Researcher: The target is an HTH hxlR-type domain-containing protein from Alphaproteobacteria.

Target sequence: MVSTPGFDAKMIDCPALVTIQLVSGKWKTRILWHLRHGEAGFGELKRALPGISPKVLTDHLDALVSDGLLKRLERKEKNVVRSAYDYSDYGRTLIPVLDALGNWGLSHRA

Starting minibinder: MPNLSPEFRQILADVADAGERVARDPDNEDLQDDFDAAVDAFYQYIFDNPDEEIPEEIIDYVDDIADIYFVLRDDNEKLEELVDQFRELIS

Predicted structure:
Amino acid sequence: MVSTPGFDAKMIDCPALVTIQLVSGKWKTRILWHLRHGEAGFGELKRALPGISPKVLTDHLDALVSDGLLKRLERKEKNVVRSAYDYSDYGRTLIPVLDALGNWGLSHRA
Amino acid sequence: MPNLSPEFRQILADVADAGERVARDPDNEDLQDDFDAAVDAFYQYIFDNPDEEIPEEIIDYVDDIADIYFVLRDDNEKLEELVDQFRELIS
Repeated sequence: MVSTPGFDAKMIDCPALVTIQLVSGKWKTRILWHLRHGEAGFGELKRALPGISPKVLTDHLDALVSDGLLKRLERKEKNVVRSAYDYSDYGRTLIPVLDALGNWGLSHRA
Repeated sequence: MPNLSPEFRQILADVADAGERVARDPDNEDLQDDFDAAVDAFYQYIFDNPDEEIPEEIIDYVDDIADIYFVLRDDNEKLEELVDQFRELIS
């Protein structure tokens, strides 16, 4: 199997760990979970994620865009350009994995 | 802007003050930190006070100011304009 860089190194022992390392972290998972329901702007994400500073939120969003999981969009409202974040086409392939994690989490010893 | 708590009024003033300063000197790291803290305090206050009715126009202005500064990072003139309008709104 020939794959992209990092895939070979991470797929030798445990492919689930590749996924976990990609989405793990206090904030990345919560950002990805929120965006399952549609695109959101910076302010909406900040309000949905209490405790994250604006700079830390921006750093995570930049990283998720750089990793190819999210894309940044621009929306015109009146005379103001506003940013929005949404899954990239590639990032949407992760959504069923997040759904499975969320479903297991909701039912775990509930 | 009737019925806003004194604490919230100070938070709004701090956003306007820090936004004006960082727009005039965008490479100044101390001013960047001050603006980050001011914007963070605004959002934290809203989270901590879910029963307080806050005019949507205030939220929209801070959302737009934060988006211009933290995300778009390419239009200091628009940042100054939004901050000036926000200061008039809260005065």

Modeller: Every structure and binding change discussed here is computed by a model, and none is measured.

Researcher: Round 1 makes V39E and Y43F in the binder's second helix. V39 rests on target P54, and Y43 lies against target K46 and R47. What happens?

Modeller: Predicted affinity falls sharply, and no reliable complex emerges. A carboxylate may suit the nonpolar proline ring poorly, or the tyrosine hydroxyl may be missed. The starting design remains the baseline.

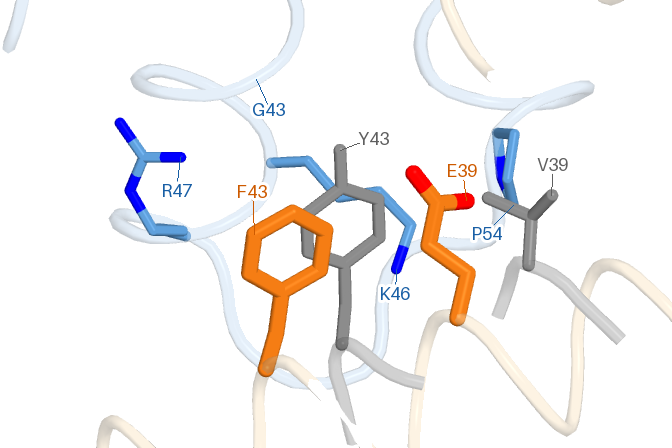
Y43F and V39E near target G43, K46, R47 and P54, with old side chains gray, new ones orange and target residues blue. Each close-up shows one of several predicted models, with close polar atoms joined by dashes; the description keeps to bonds found in a majority of the models.

Researcher: Round 2 combines A66I, F70W, V71Y and L72R in helix 3. The first three positions all touch target F42, while L72 grazes target E74 and V81.

Modeller: The calculation strongly disfavors this set and cannot place the binder with confidence. Enlarging three side chains around one phenylalanine probably overcrowds it.

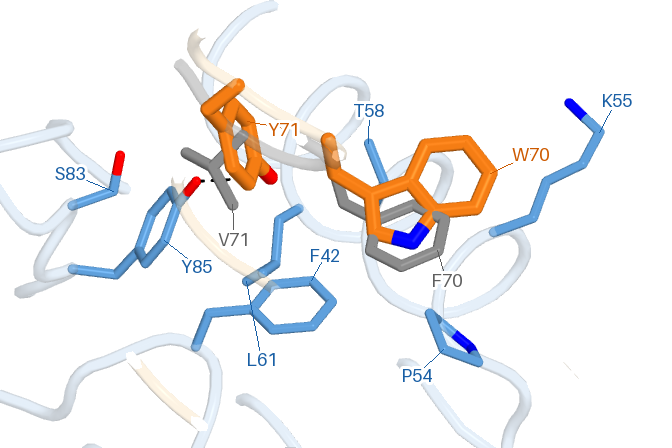
V71Y and F70W with target F42, P54, T58 and Y85.

Researcher: Round 3 is D40E, D63E, D64S and A66P. The three aspartates form salt bridges with target K46, R47 and R82 respectively, and A66 meets target F42.

Modeller: This variant is predicted to bind much more weakly, with no dependable pose. Proline could disrupt helix 3, and serine gives up a charge pair, but the individual effects are unresolved.

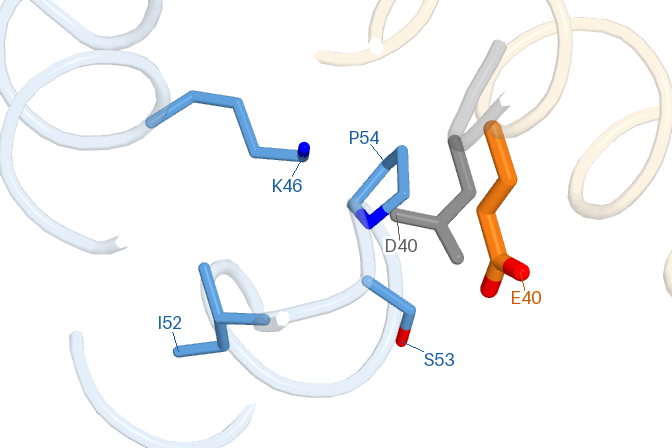
D40E beside target K46, S53 and P54.

Researcher: What about D36L, Q44K, F47L and D63E in round 4? D36 hydrogen-bonds to the backbone of target K55, Q44 brushes target G51, F47 covers target P50, and D63 pairs with target R47.

Modeller: Predicted affinity drops steeply, leaving the arrangement uncertain. Leucine's side chain cannot make the hydrogen bond at position 36, which is one possible cause.

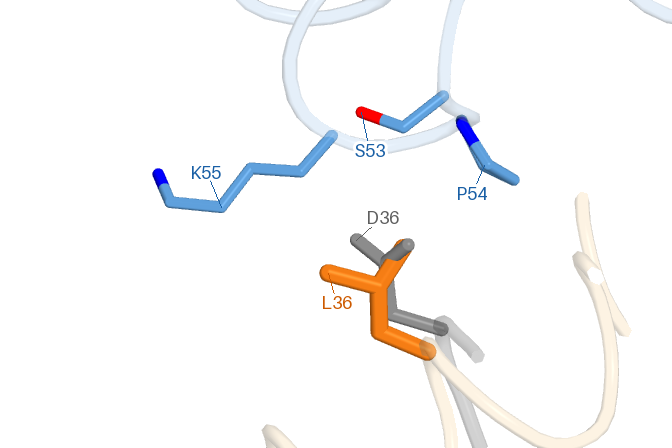
D36L next to target S53, P54 and K55.

Researcher: Round 5 introduces D63K and A66K, at the binder's contacts with target R47 and F42.

Modeller: The pair is heavily disfavored by the calculation, and no trustworthy pose results. Lysine at 63 would turn attraction to the arginine into repulsion, and lysine at 66 may not fit.

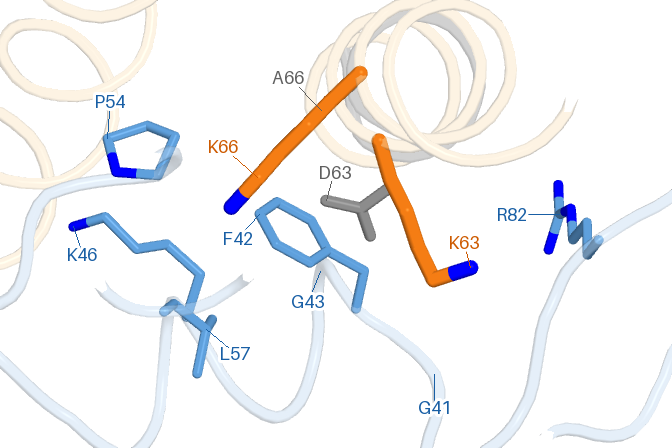
D63K and A66K laid onto the earlier design's pose, near target F42, G43, K46 and R82.

Researcher: Round 6 changes helix 2 with D36L, D40E, Y43R and F47D. The original residues touch target K55, P54, K46, R47 and P50 between them.

Modeller: The binder is predicted to bind far more weakly, and its position is unclear. Two aromatic contacts are replaced by charges, including an arginine that would face an already positive patch.

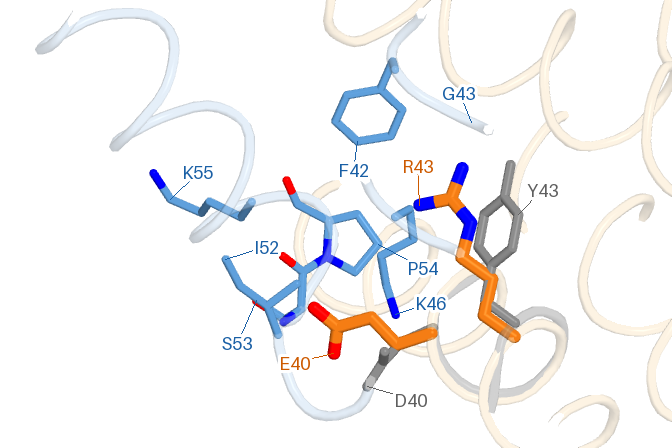
D40E and Y43R overlaid on the earlier pose, with target F42, K46, P54 and K55.

Researcher: Round 7 tries Y43H, D63L, L72E and R73L. Y43 and D63 both engage target R47. L72 skims target E74 and V81, and R73, in a binder loop, pairs with target D62.

Modeller: Predicted affinity falls a long way, without a credible complex. Removing the charged partners of two salt bridges at once is a plausible explanation.

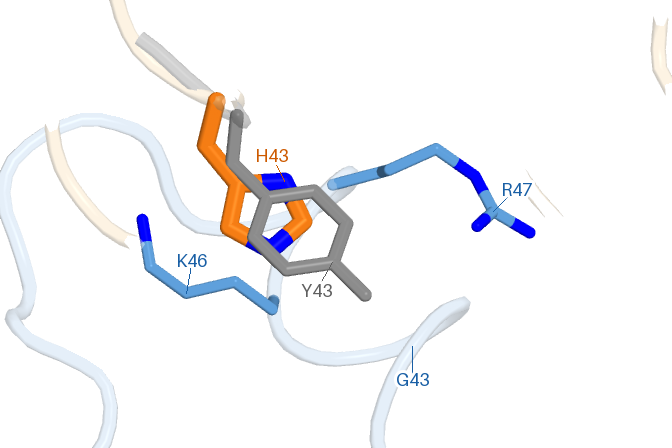
Y43H superimposed on the earlier pose, beside target G43, K46 and R47.

Researcher: Round 8 pairs V71I with K78Y. V71 nestles among target F42, R72, S83 and Y85. K78, in helix 4, only just reaches target N79 and V80.

Modeller: The calculation disfavors this by a wide margin. I71 keeps those neighbours and adds target T58, while Y78 remains peripheral. The contacts don't explain the loss, though the extra methyl group might strain a snug site.

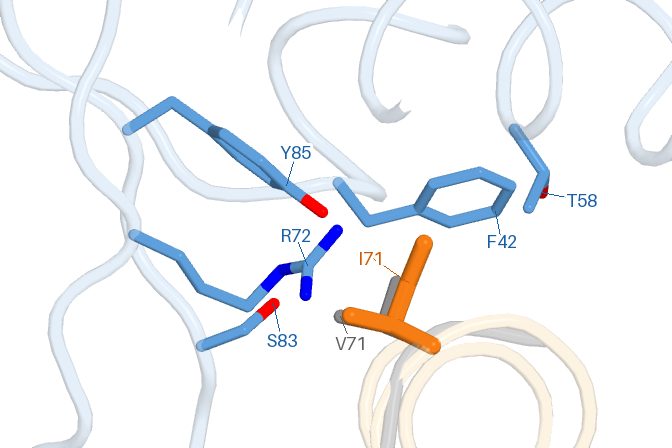
V71I among target F42, T58, R72, S83 and Y85.

Researcher: Round 9 has V39I, Y43E, D67T and V71W. D67 hydrogen-bonds to both the backbone and side chain of target S83. The others contact target P54, the K46 and R47 patch, and the site around F42, respectively.

Modeller: It is predicted to bind much more weakly, and no convincing pose appears. Tryptophan may be too large for the valine's place, and threonine is unlikely to reproduce both hydrogen bonds.

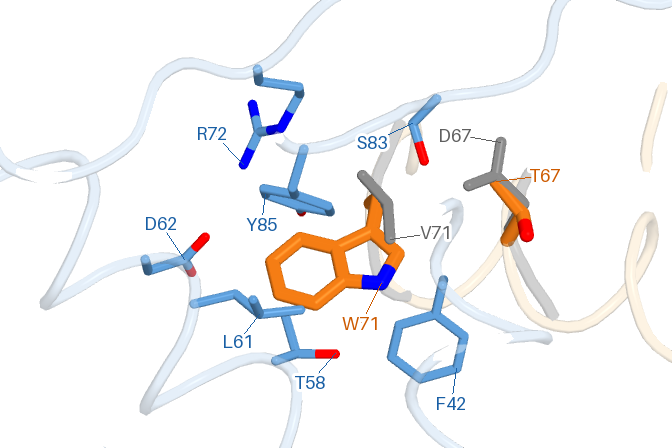
V71W and D67T placed on the earlier pose, with target F42, R72, S83 and Y85.

Researcher: In round 10, Y43E and D63W replace the ring against target K46 and R47 and the aspartate paired with that arginine.

Modeller: Predicted affinity plunges, and the docking is unreliable. The binder still offers one acid and one aromatic here, so their exact placement seems to matter.

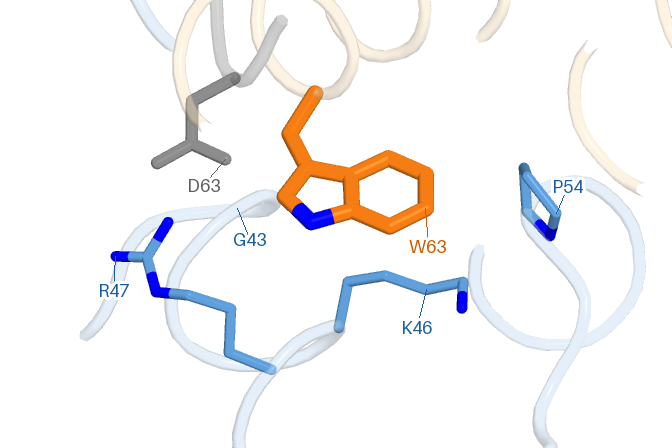
D63W near target G43, K46, R47 and P54.

Researcher: Round 11 brings D36W, V39L, Q44S and I59D. D36 and V39 sit against target P54, with D36 also bonding to target K55. Q44 and I59 lightly touch target G51 and R47, respectively.

Modeller: These are strongly disfavored by the calculation, which settles on no clear pose. Extra bulk beside the proline, or the lost hydrogen bond, could be responsible.

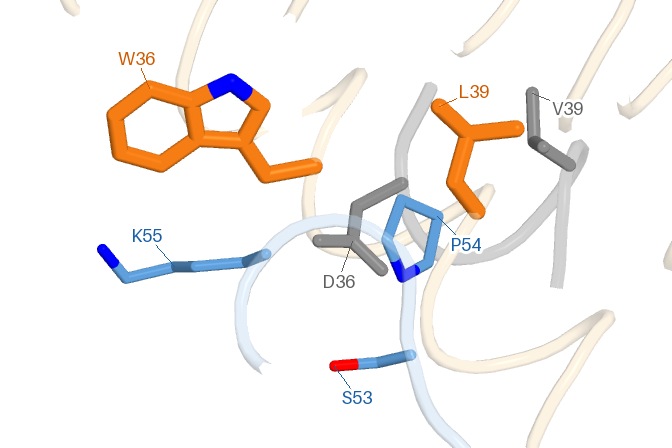
D36W and V39L alongside target S53, P54 and K55.

Researcher: Round 12 makes I59L and F70I. I59 is at the edge of target R47, and F70 lies against both target F42 and P54.

Modeller: The result is predicted to bind far more weakly, with its placement in doubt. I suspect isoleucine cannot span those two rings as phenylalanine does, although I59L may contribute.

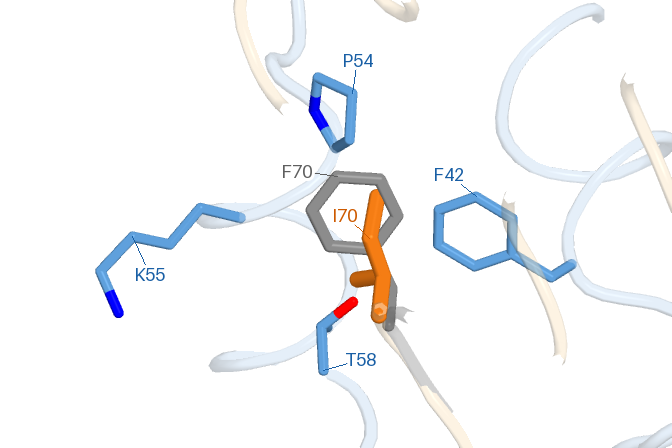
F70I with target F42, P54, K55 and T58.

Researcher: Round 13 uses D67N and V71W, changing the hydrogen-bond partner of target S83 and the valine beside target F42 and Y85.

Modeller: There is a large fall in predicted affinity and no well-defined complex. Every larger residue tried at 71 has come with a loss, which suggests limited room. Whether asparagine alone would serve at 67 is unknown.

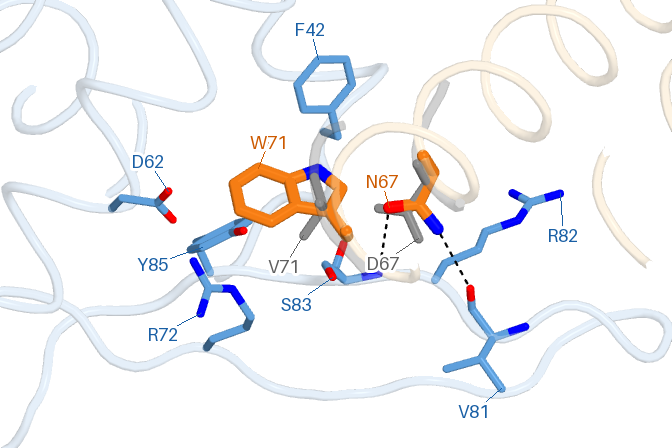
V71W and D67N near target F42, R72, R82, S83 and Y85.

Researcher: Round 14 is D36N with E80Q. D36 touches target P54 and bonds to the backbone of target K55, while E80, in helix 4, has no persistent target contact.

Modeller: This design is predicted to bind more tightly and becomes the baseline. N36 keeps the hydrogen bond but loses the proline contact, and Q80 still has no steady partner. An amide can apparently serve where leucine and tryptophan could not, but either substitution might supply the gain.

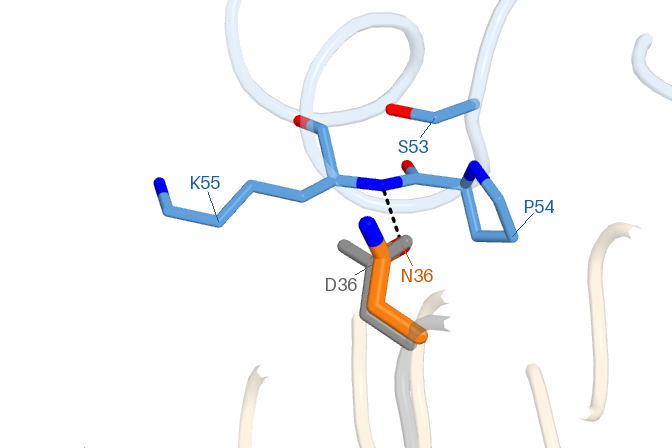
D36N beside target S53, P54 and K55.

Researcher: Round 15 adds Y43H and D67A. Y43 now lies along target G43, K46 and R47, and D67 holds its two hydrogen bonds to target S83.

Modeller: Predicted affinity falls far below the baseline, and the pose becomes uncertain. Alanine's side chain can make neither bond, and histidine offers less surface than tyrosine. Neither is kept.

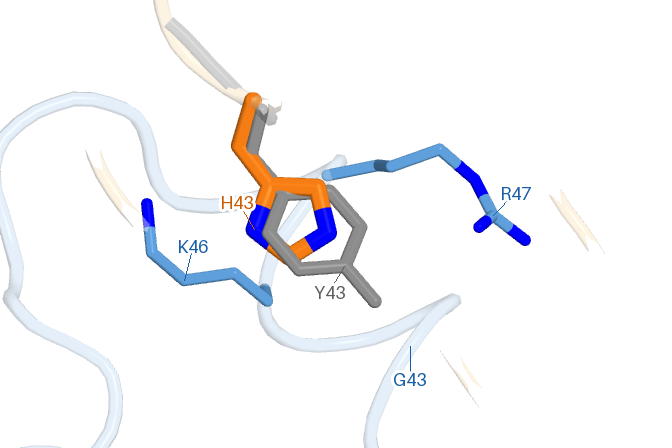
Y43H set onto the earlier pose, near target G43, K46 and R47.

Researcher: Round 16 applies I46L and A66G. Binder I46, in helix 2, makes no lasting target contact, and A66 rests on target F42.

Modeller: The calculation favors the pair, and both carry forward. L46 grazes target R47, and G66 only brushes target F42. Elsewhere, binder Y43 gains target F42, D63 gains target G43, and F70 gains target T58. Removing the methyl group may let the helices settle closer, consistent with the losses when larger residues occupied 66, though I46L could also help.

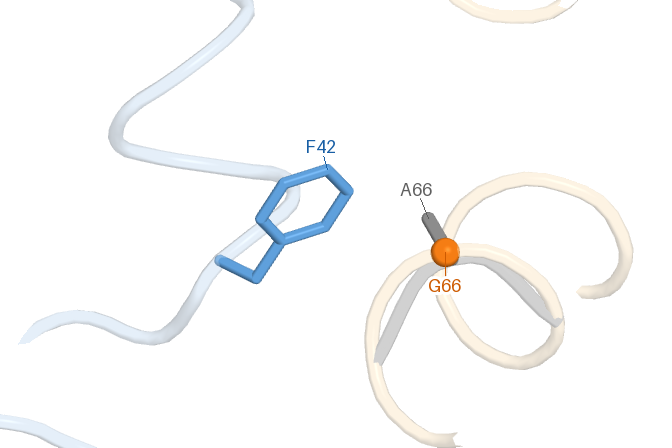
A66G next to target F42.

Researcher: Round 17 combines D40G, I68Q, L72K and L79F. D40 pairs with target K46 and touches target S53 and P54. L72 skims target R72, E74, V81 and S83. Binder I68 and L79 have no steady contacts.

Modeller: Predicted affinity rises, and all four are kept. K72 hydrogen-bonds to the backbone of target V81. G40 loses the salt bridge and barely reaches target P54, Q68 and F79 stay off the interface, and binder R73 again sits near the like-charged target R72. The new bond may help, but the set containing arginine at 72 lost, and no substitution is isolated.

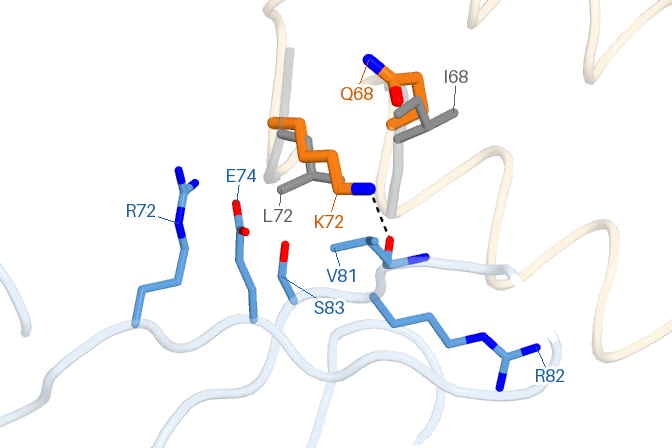
L72K and I68Q with target R72, E74, V81, R82 and S83.

Researcher: Which design is best overall?

Modeller: The round 17 design, carrying D36N, D40G, I46L, A66G, I68Q, L72K, L79F and E80Q. It is predicted to bind much more tightly than the start, with a confidently modelled interface.

Final sequence: MPNLSPEFRQILADVADAGERVARDPDNEDLQDDFNAAVGAFYQYLFDNPDEEIPEEIIDYVDDIGDQYFVKRDDNEKFQELVDQFRELIS

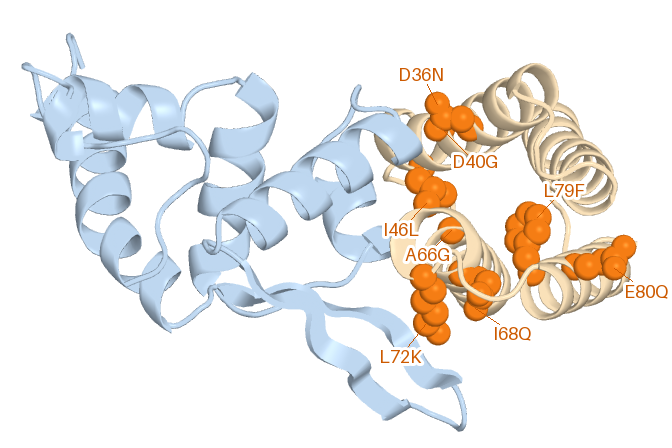
The whole final complex, with the target pale blue, the binder pale orange and side chains that differ from the start as orange spheres.

Researcher: What does this target want from a binder?

Modeller: The predictions favor close nonpolar packing around target F42 and P54, supplied by binder V39, Y43, F70 and a compact V71, with F47 on target P50 and minimal bulk at 66.

Around that core they favor matched polar groups. Binder D63 pairs with target R47, D60 and D64 with target R82, and R73 with target D62. Binder D67, N36 and K72 hydrogen-bond to target S83, K55 and V81, respectively. The salt bridge from binder position 40 appears dispensable.

They disfavor designs that enlarge 66 or 71, alter the aromatics at 43, 47 or 70, replace the aspartates at 63 or 67, or put a hydrophobic side chain at 36. Since every round changes several residues, these preferences are inferred from combinations.